Biochemist: This site on a BLUF domain-containing protein from Azospirillum mixes greasy side chains with acidic and basic ones. How does a minibinder cover the nonpolar parts without stranding a charge?

Target: MLTLLYRSDAVALLPFSALADICVRSSSNNRRLGVTGFLIEHEGTFLQVLEGEADAVGTLFDSISRDTRHRNLAVLGRWERQERSFGFWAMNFGPLDNPDFWVGEFASLRQGEAFRRKSGDAETALAVLCRAYAFASKVADSDPVIGDFVMGLSPPVRRPVVV

Starting binder: MEKISNKKNAKDYVIAGILLIKFSGVLSPKEIQDLVDAVKAEDVSVEDLIEIAEKIRDKLKENSPGYYKAKEFFDELIEKLKNL

Co-folded model of the target and the binder:
Amino acid sequence: MLTLLYRSDAVALLPFSALADICVRSSSNNRRLGVTGFLIEHEGTFLQVLEGEADAVGTLFDSISRDTRHRNLAVLGRWERQERSFGFWAMNFGPLDNPDFWVGEFASLRQGEAFRRKSGDAETALAVLCRAYAFASKVADSDPVIGDFVMGLSPPVRRPVVV
Amino acid sequence: MEKISNKKNAKDYVIAGILLIKFSGVLSPKEIQDLVDAVKAEDVSVEDLIEIAEKIRDKLKENSPGYYKAKEFFDELIEKLKNL
């Protein structure tokens, strides 16, 4: 199982309708490919982790690399894992707007310039992604309708805890 | 919302909007469940989806987290739905 972590810069601050387009189109396609993971956008920075078979992740990442909605794409990490850390593919809507997200070690990351600068560190980027996924997973577990639709999960699929 | 061309598409975007506001705390879990159930109804019409979207937009609070993102989204969504 290949895990790929990347960051990029949005070419412009995207309205939520554009982010919803990404979510609607990607969740079904990534499920069909067996690719799971999590995508966040904050203040013009994209962070994403992808998880799946190496060929599927590589093909998807090549397509992402050609997407004109972002630039300055940087791979922050690539590694193999025995089991999935992400049970579905999803995009973060809302948890990063919640002030409670930006506490403790995350407090200094809330401002966009700080986030853009510090999210280039793989450990920092992964910590943010894992926290956002945990927020979203809690919601998906409590509301299977939204979980199935936006998070790309069917009711019988278990959602692993992100480490 | 470049590709709203049919009711199935429209449902997807209404659900995305509900998820947007779910994390902001604007609506209670009960209210959110009721809206999701309404979108999933087998006989839901485009007019029903417009009403749902308008109800959500009317509950937005200017001082709540994510207000401007949500308002922009729902304004665009409602416009697109009315033009189907």
């Amino acid at each position: 199982m290949l895990t790929l972590l990347y960051r990029s810069d949005a070419v412009a601050l995207l309205p939520f309708s554009a982010l919803a387009d990404i979510c609607v189109r990607s969740s079904s396609n990534n499920r069909r490919l067996g690719v799971t993971g999590f995508l966040i956008e904050h203040e013009g920075t994209f962070l994403q982790v992808l998880e799946g078979e190496a060929d599927a992740v590589g093909t998807l990442f090549d397509s992402i690399s050609r997407d004109t909605r972002h630039r300055n794409l940087a791979v922050l990490g690539r590694w193999e894992r025995q089991e999935r850390s992400f049970g579905f593919w999803a995009m973060n809507f809302g948890p990063l707007d919640n002030p409670d997200f930006w506490v403790g070690e995350f407090a200094s990351l809330r401002q966009g310039e700080a986030f853009r600068r510090k999210s280039g560190d793989a450990e920092t980027a992964l910590a943010v992604l894992c926290r956002a996924y945990a927020f979203a997973s809690k919601v998906a577990d409590s509301d299977p309708v939204i979980g199935d639709f936006v998070m790309g999960l069917s009711p019988p699929v278990r959602r692993p805890v992100v480490v | 919302m470049e590709k709203i061309s049919n009711k199935k598409n429209a449902k997807d975007y209404v659900i995305a909007g509900i998820l947007l506001i779910k994390f902001s705390g604007v609506l209670s879990p009960k209210e959110i469940q009721d809206l999701v159930d309404a979108v999933k109804a087998e006989d839901v019409s485009v007019e029903d989806l417009i009403e749902i979207a308008e109800k959500i937009r009317d509950k937005l609070k200017e001082n709540s987290p994510g207000y401007y993102k949500a308002k922009e989204f729902f304004d665009e969504l409602i416009e697109k739905l009315k033009n189907l």

Structural biologist: We can go candidate by candidate. All the structures and outcomes here are model predictions, and none is a measurement.

Biochemist: Tyr13, in the binder's first helix, lies against target Ala20, Asp21 and Val24 and hydrogen-bonds to Asp21. Tyr13Trp: keep or toss?

Structural biologist: Toss; predicted binding worsens, and no reliable pose emerges. Tryptophan is bulkier and lacks the hydroxyl, so it may fit neither the space nor the aspartate.

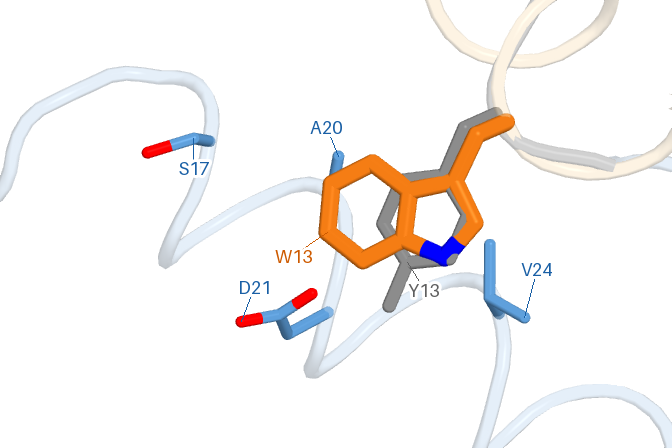
Tyr13Trp overlaid on the earlier pose near target Ser17, Ala20, Asp21 and Val24, with the old side chain gray, the new one orange and target residues blue. Dashes in these pictures mark polar contacts in a single prediction; the description keeps to bonds found in a majority of the models.

Biochemist: Binder Asp12 rests on target Val24. Does Asp12Thr make it bind better?

Structural biologist: No, predicted binding stays about the same, so we retain aspartate. Threonine still touches Val24, though binder Met1 loses its backbone hydrogen bond to target Asp21. The charge seems dispensable in this pose.

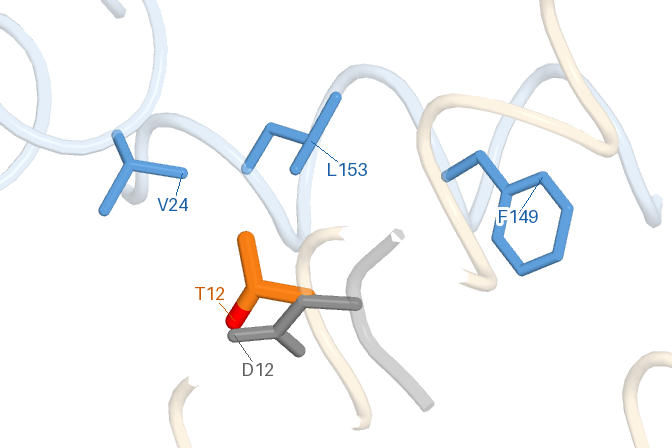
Asp12Thr with target Val24, Phe149 and Leu153.

Biochemist: Phe73, in the binder's fourth helix, contacts target Phe16 and Ser17. Does Phe73Thr hurt?

Structural biologist: Yes, it hurts predicted binding, and the binder's placement becomes uncertain. A short, polar side chain probably cannot cover Phe16 as the ring does.

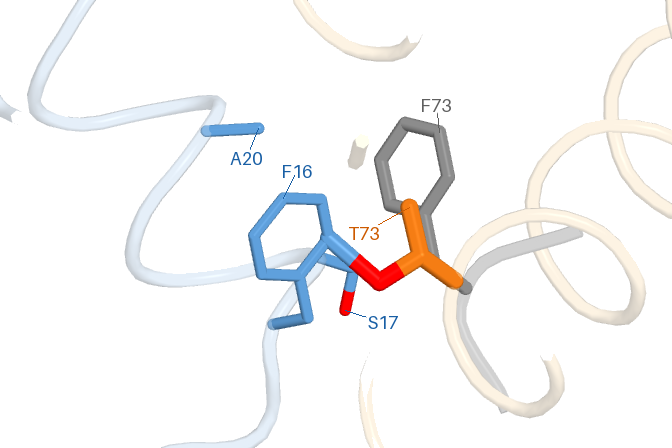
Phe73Thr with target Phe16, Ser17 and Ala20.

Biochemist: Binder Met1 touches target Ser17, and its backbone hydrogen-bonds to Asp21. Would Met1Lys help or hurt?

Structural biologist: Hurt, the model says, and it gives no trustworthy pose. Lysine might seem a good partner for Asp21, and it has the same backbone, so the contacts leave this unexplained.

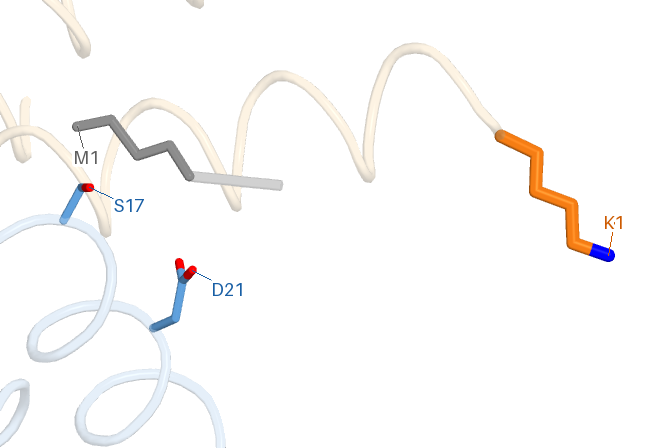
Met1Lys overlaid on the earlier pose, beside target Ser17 and Asp21.

Biochemist: Suppose we introduce Phe73Arg, replacing that ring on target Phe16 and Ser17. What happens?

Structural biologist: Binding is expected to weaken, again without a dependable pose. Arginine has reach, but its charged tip presumably makes a poor cover for a nonpolar patch.

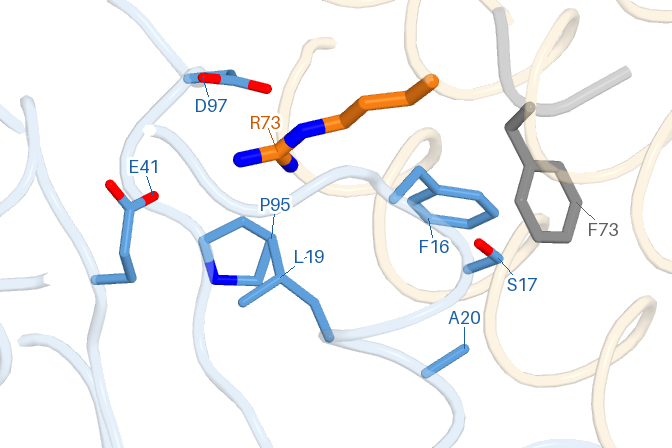
Phe73Arg with target Phe16, Ser17, Leu19, Ala20, Glu41, Pro95 and Asp97.

Biochemist: Lys8, in the binder's first helix, has no lasting contact with the target. Lys8Glu: keep or toss?

Structural biologist: Keep; predicted binding improves, making this the best design so far. Glu8 has no steady partner either, but the pose shifts and binder Ala70 meets target Phe16. The charge reversal may act indirectly, through the helix or longer-range electrostatics.

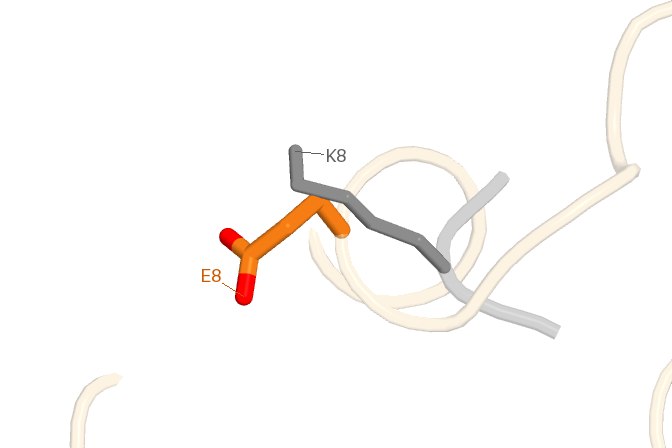
Lys8Glu, with no target residue near enough to draw.

Biochemist: In that design, binder Phe73 covers target Phe16, Ser17 and Ala20. Does Phe73His improve binding?

Structural biologist: No, it is predicted to bind far worse, with no clear pose. Histidine is aromatic but smaller and more polar. Alongside threonine and arginine, that suggests this spot needs a large hydrophobic face.

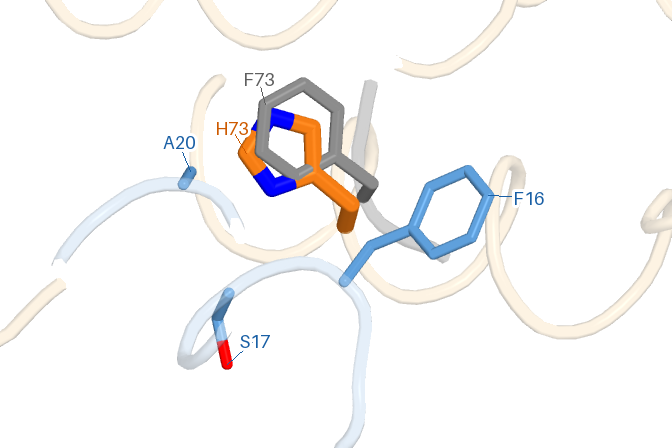
Phe73His with target Phe16, Ser17 and Ala20.

Biochemist: Lys40, in the binder's second helix, makes no persistent target contact. Does Lys40Glu hurt?

Structural biologist: No, it helps predicted binding greatly, and joins Lys8Glu in the best design so far. Glu40 also lacks a steady contact. Elsewhere, binder Glu2 gains a salt bridge to target Arg25, plus packing and a backbone hydrogen bond with Asp21. Those could contribute, but how the mutation brings them about is unclear.

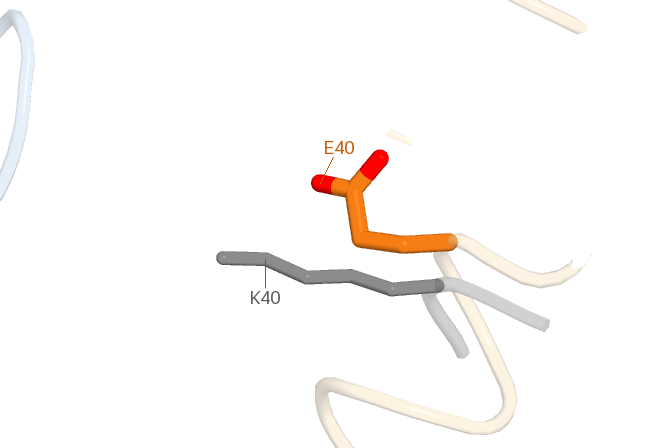
Lys40Glu, with no target residue within drawing range.

Biochemist: Binder Asp12 now touches target Val24 and forms a salt bridge with Arg31. Would Asp12Glu help or hurt?

Structural biologist: It is predicted to help, so we carry it forward too. Glu12 stays on Val24 but loses the salt bridge. Binder Phe23 gains target Phe38, while binder Leu19 leaves target Trp89. Glutamate favors helices more than aspartate does, which might help seat the binder.

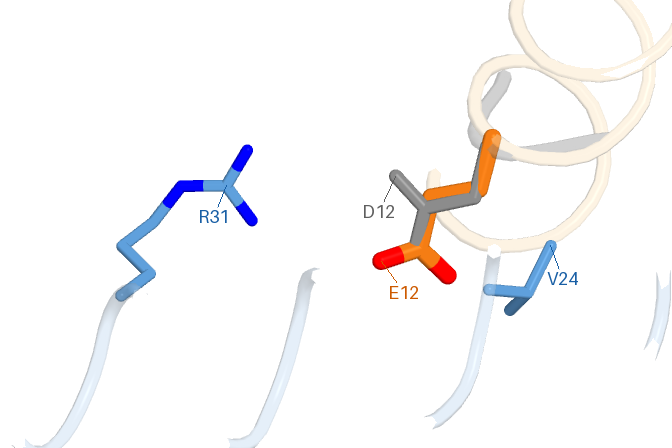
Asp12Glu with target Val24 and Arg31.

Biochemist: Binder Asn9 only grazes target Val24. Suppose we introduce Asn9Glu?

Structural biologist: Binding would probably weaken, by the prediction. Glu9 settles against Val24, but the pose moves. Binder Ala16 trades target Ala20 and Cys23 for Phe93, binder Leu19 trades Phe93 for Ala136, and binder Phe23 picks up Pro95. A closer contact at the edge may cost the helix its fit, so we retain asparagine.

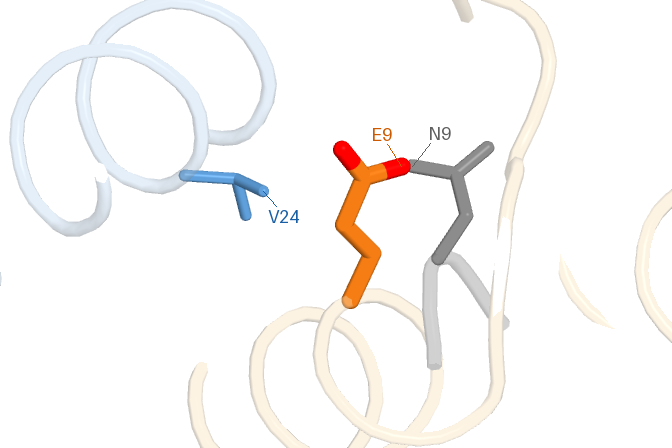
Asn9Glu with target Val24.

Biochemist: Binder Leu19 sits against target Phe93. Leu19Phe: keep or toss?

Structural biologist: Toss; predicted binding worsens sharply. The ring merely brushes target Trp89, Asn92 and Phe93. Binder Ala16 loses target Ala20 and Cys23, and binder Leu20 loses the target's Leu19. New contacts, from binder Phe23 to Pro95 and a salt bridge from binder Lys69 to Asp97, don't compensate. The ring may be too bulky for the helix to lie flush.

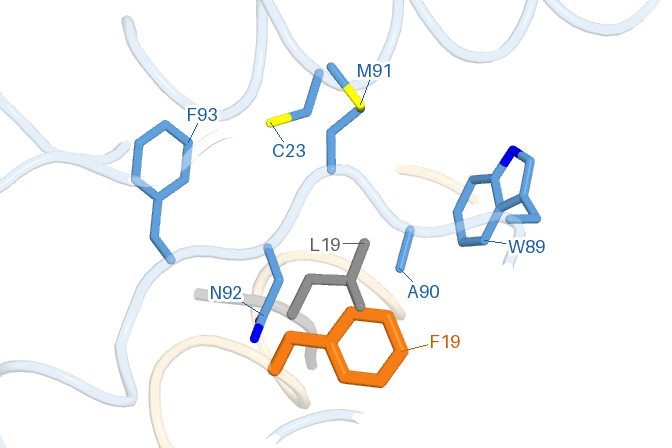
Leu19Phe with target Cys23, Trp89, Ala90, Met91, Asn92 and Phe93.

Biochemist: Binder Ile32 touched target Ile146 at the start but has no stable partner now. Does Ile32Trp give better binding?

Structural biologist: No, modelled binding is much worse. Tryptophan reaches target Phe88, and binder Phe23 gains Pro95. However, binder Leu19 loses Phe93, Leu20 loses Pro95, and Lys22 loses its hydrogen bond to the Phe93 backbone. The added bulk plausibly pries the first helix off the target's strand.

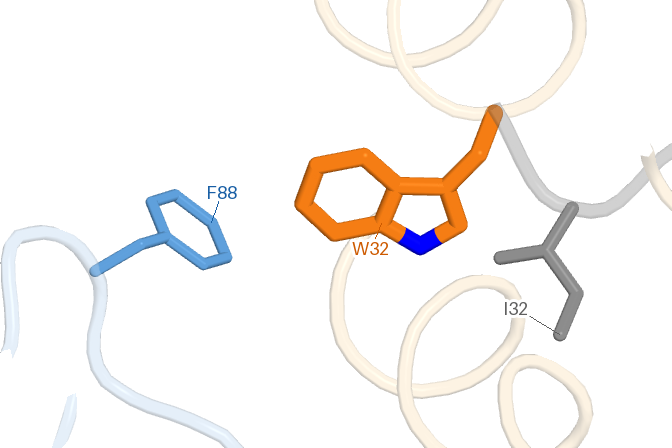
Ile32Trp with target Phe88.

Biochemist: Back to binder Leu19, on target Phe93. Does Leu19Ser hurt?

Structural biologist: Yes, predicted binding falls. Serine still touches Phe93, but binder Ala16 loses target Cys23. Serine offers little nonpolar surface and suits a helix less well. Taken with phenylalanine, this points to a medium-sized aliphatic side chain.

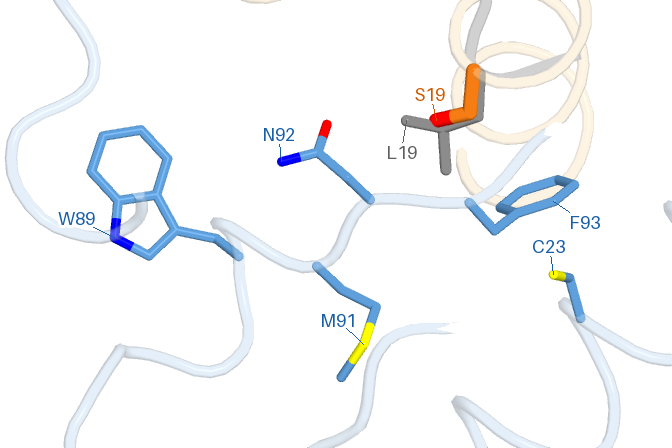
Leu19Ser with target Cys23, Trp89, Met91, Asn92 and Phe93.

Biochemist: Binder Phe23, in a loop, nestles among target Phe38, Ile40, Gly94, Leu96, Ala132, Phe135 and Ala136, with a backbone hydrogen bond to Asn98. Would Phe23Tyr help or hurt?

Structural biologist: Hurt, and badly, in the prediction. The pose shifts, and tyrosine lies against target Pro95, Asn98 and Phe135, hydrogen-bonding to the Phe135 backbone. Binder Lys69 pairs with target Asp97, but binder Ala16 and Leu20 lose packing. The pocket likely has neither room nor a partner for a buried hydroxyl.

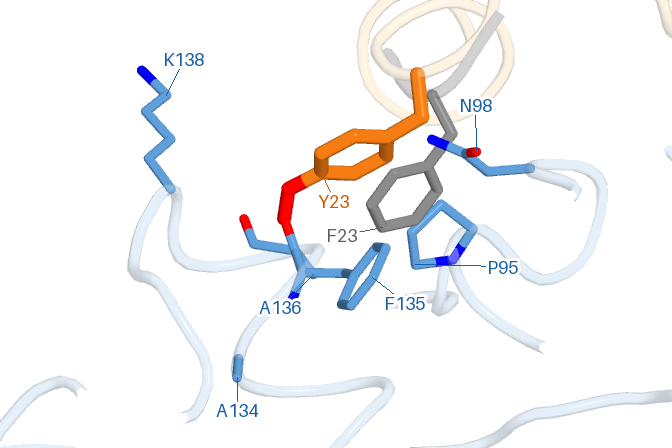
Phe23Tyr, with the old binder overlaid on the new pose, near target Pro95, Asn98, Ala134, Phe135, Ala136 and Lys138.

Biochemist: Suppose we put Phe23Leu at that same pocket?

Structural biologist: Binding is expected to weaken greatly. Leucine touches target Asn92, Pro95, Phe135 and Ala136 but misses Phe38 and Ile40. Binder Leu20 loses Pro95, and binder Lys22 loses its hydrogen bonds to Asn92 and the Phe93 backbone. Leucine is hydrophobic but apparently too short to fill the pocket.

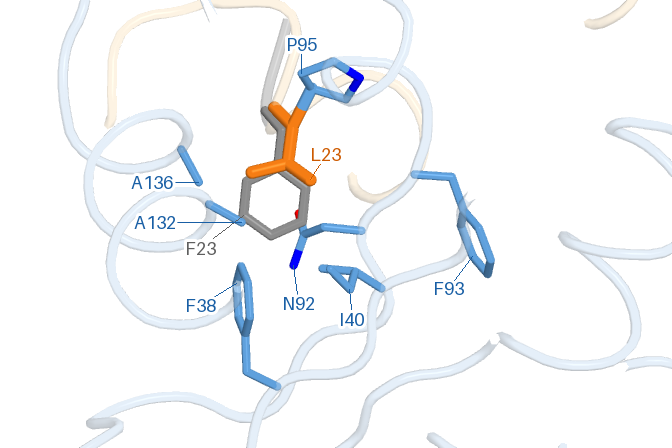
Phe23Leu, with the old binder overlaid on the new pose, near target Phe38, Ile40, Asn92, Phe93, Pro95, Ala132 and Ala136.

Biochemist: Which design comes out best overall?

Structural biologist: Lys8Glu+Asp12Glu+Lys40Glu, predicted to bind far better than the start, with a confidently modelled interface.

Final binder: MEKISNKENAKEYVIAGILLIKFSGVLSPKEIQDLVDAVEAEDVSVEDLIEIAEKIRDKLKENSPGYYKAKEFFDELIEKLKNL

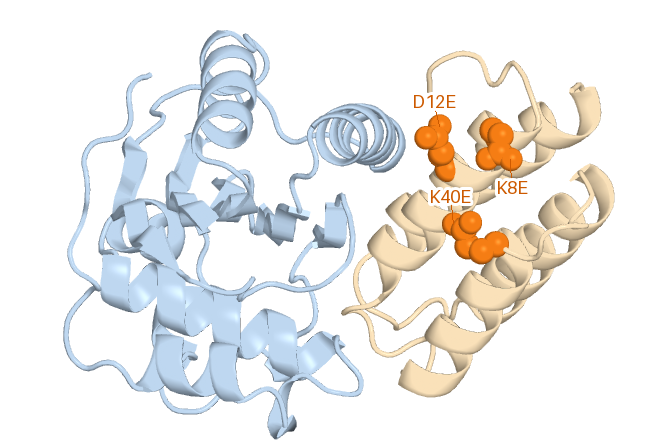
The final complex, with the target pale blue, the binder pale orange and the side chains that differ from the start as orange spheres.

Biochemist: So what does this target want from a binder?

Structural biologist: The predictions favor closely fitted hydrophobic side chains. On the binder, that means phenylalanine at 23 for the pocket lined by target Phe38 and Ile40, phenylalanine at 73 over target Phe16, and leucine at 19 against target Phe93. Binder Ala16 and Leu20 add packing, though neither is varied here.

Around them, binder Tyr13 and Glu2 hydrogen-bond to target Asp21, Glu2 pairs with Arg25, and binder Lys22 holds Asn92 and the Phe93 backbone. Glutamate is favored at binder position 12, and at 8 and 40 despite having no steady contact there.

The predictions argue against glutamate at binder position 9, lysine at 1, extra bulk at 13, 19 or 32, and smaller or more polar side chains at 19, 23 or 73. A new contact seems worth little if it unseats the central packing.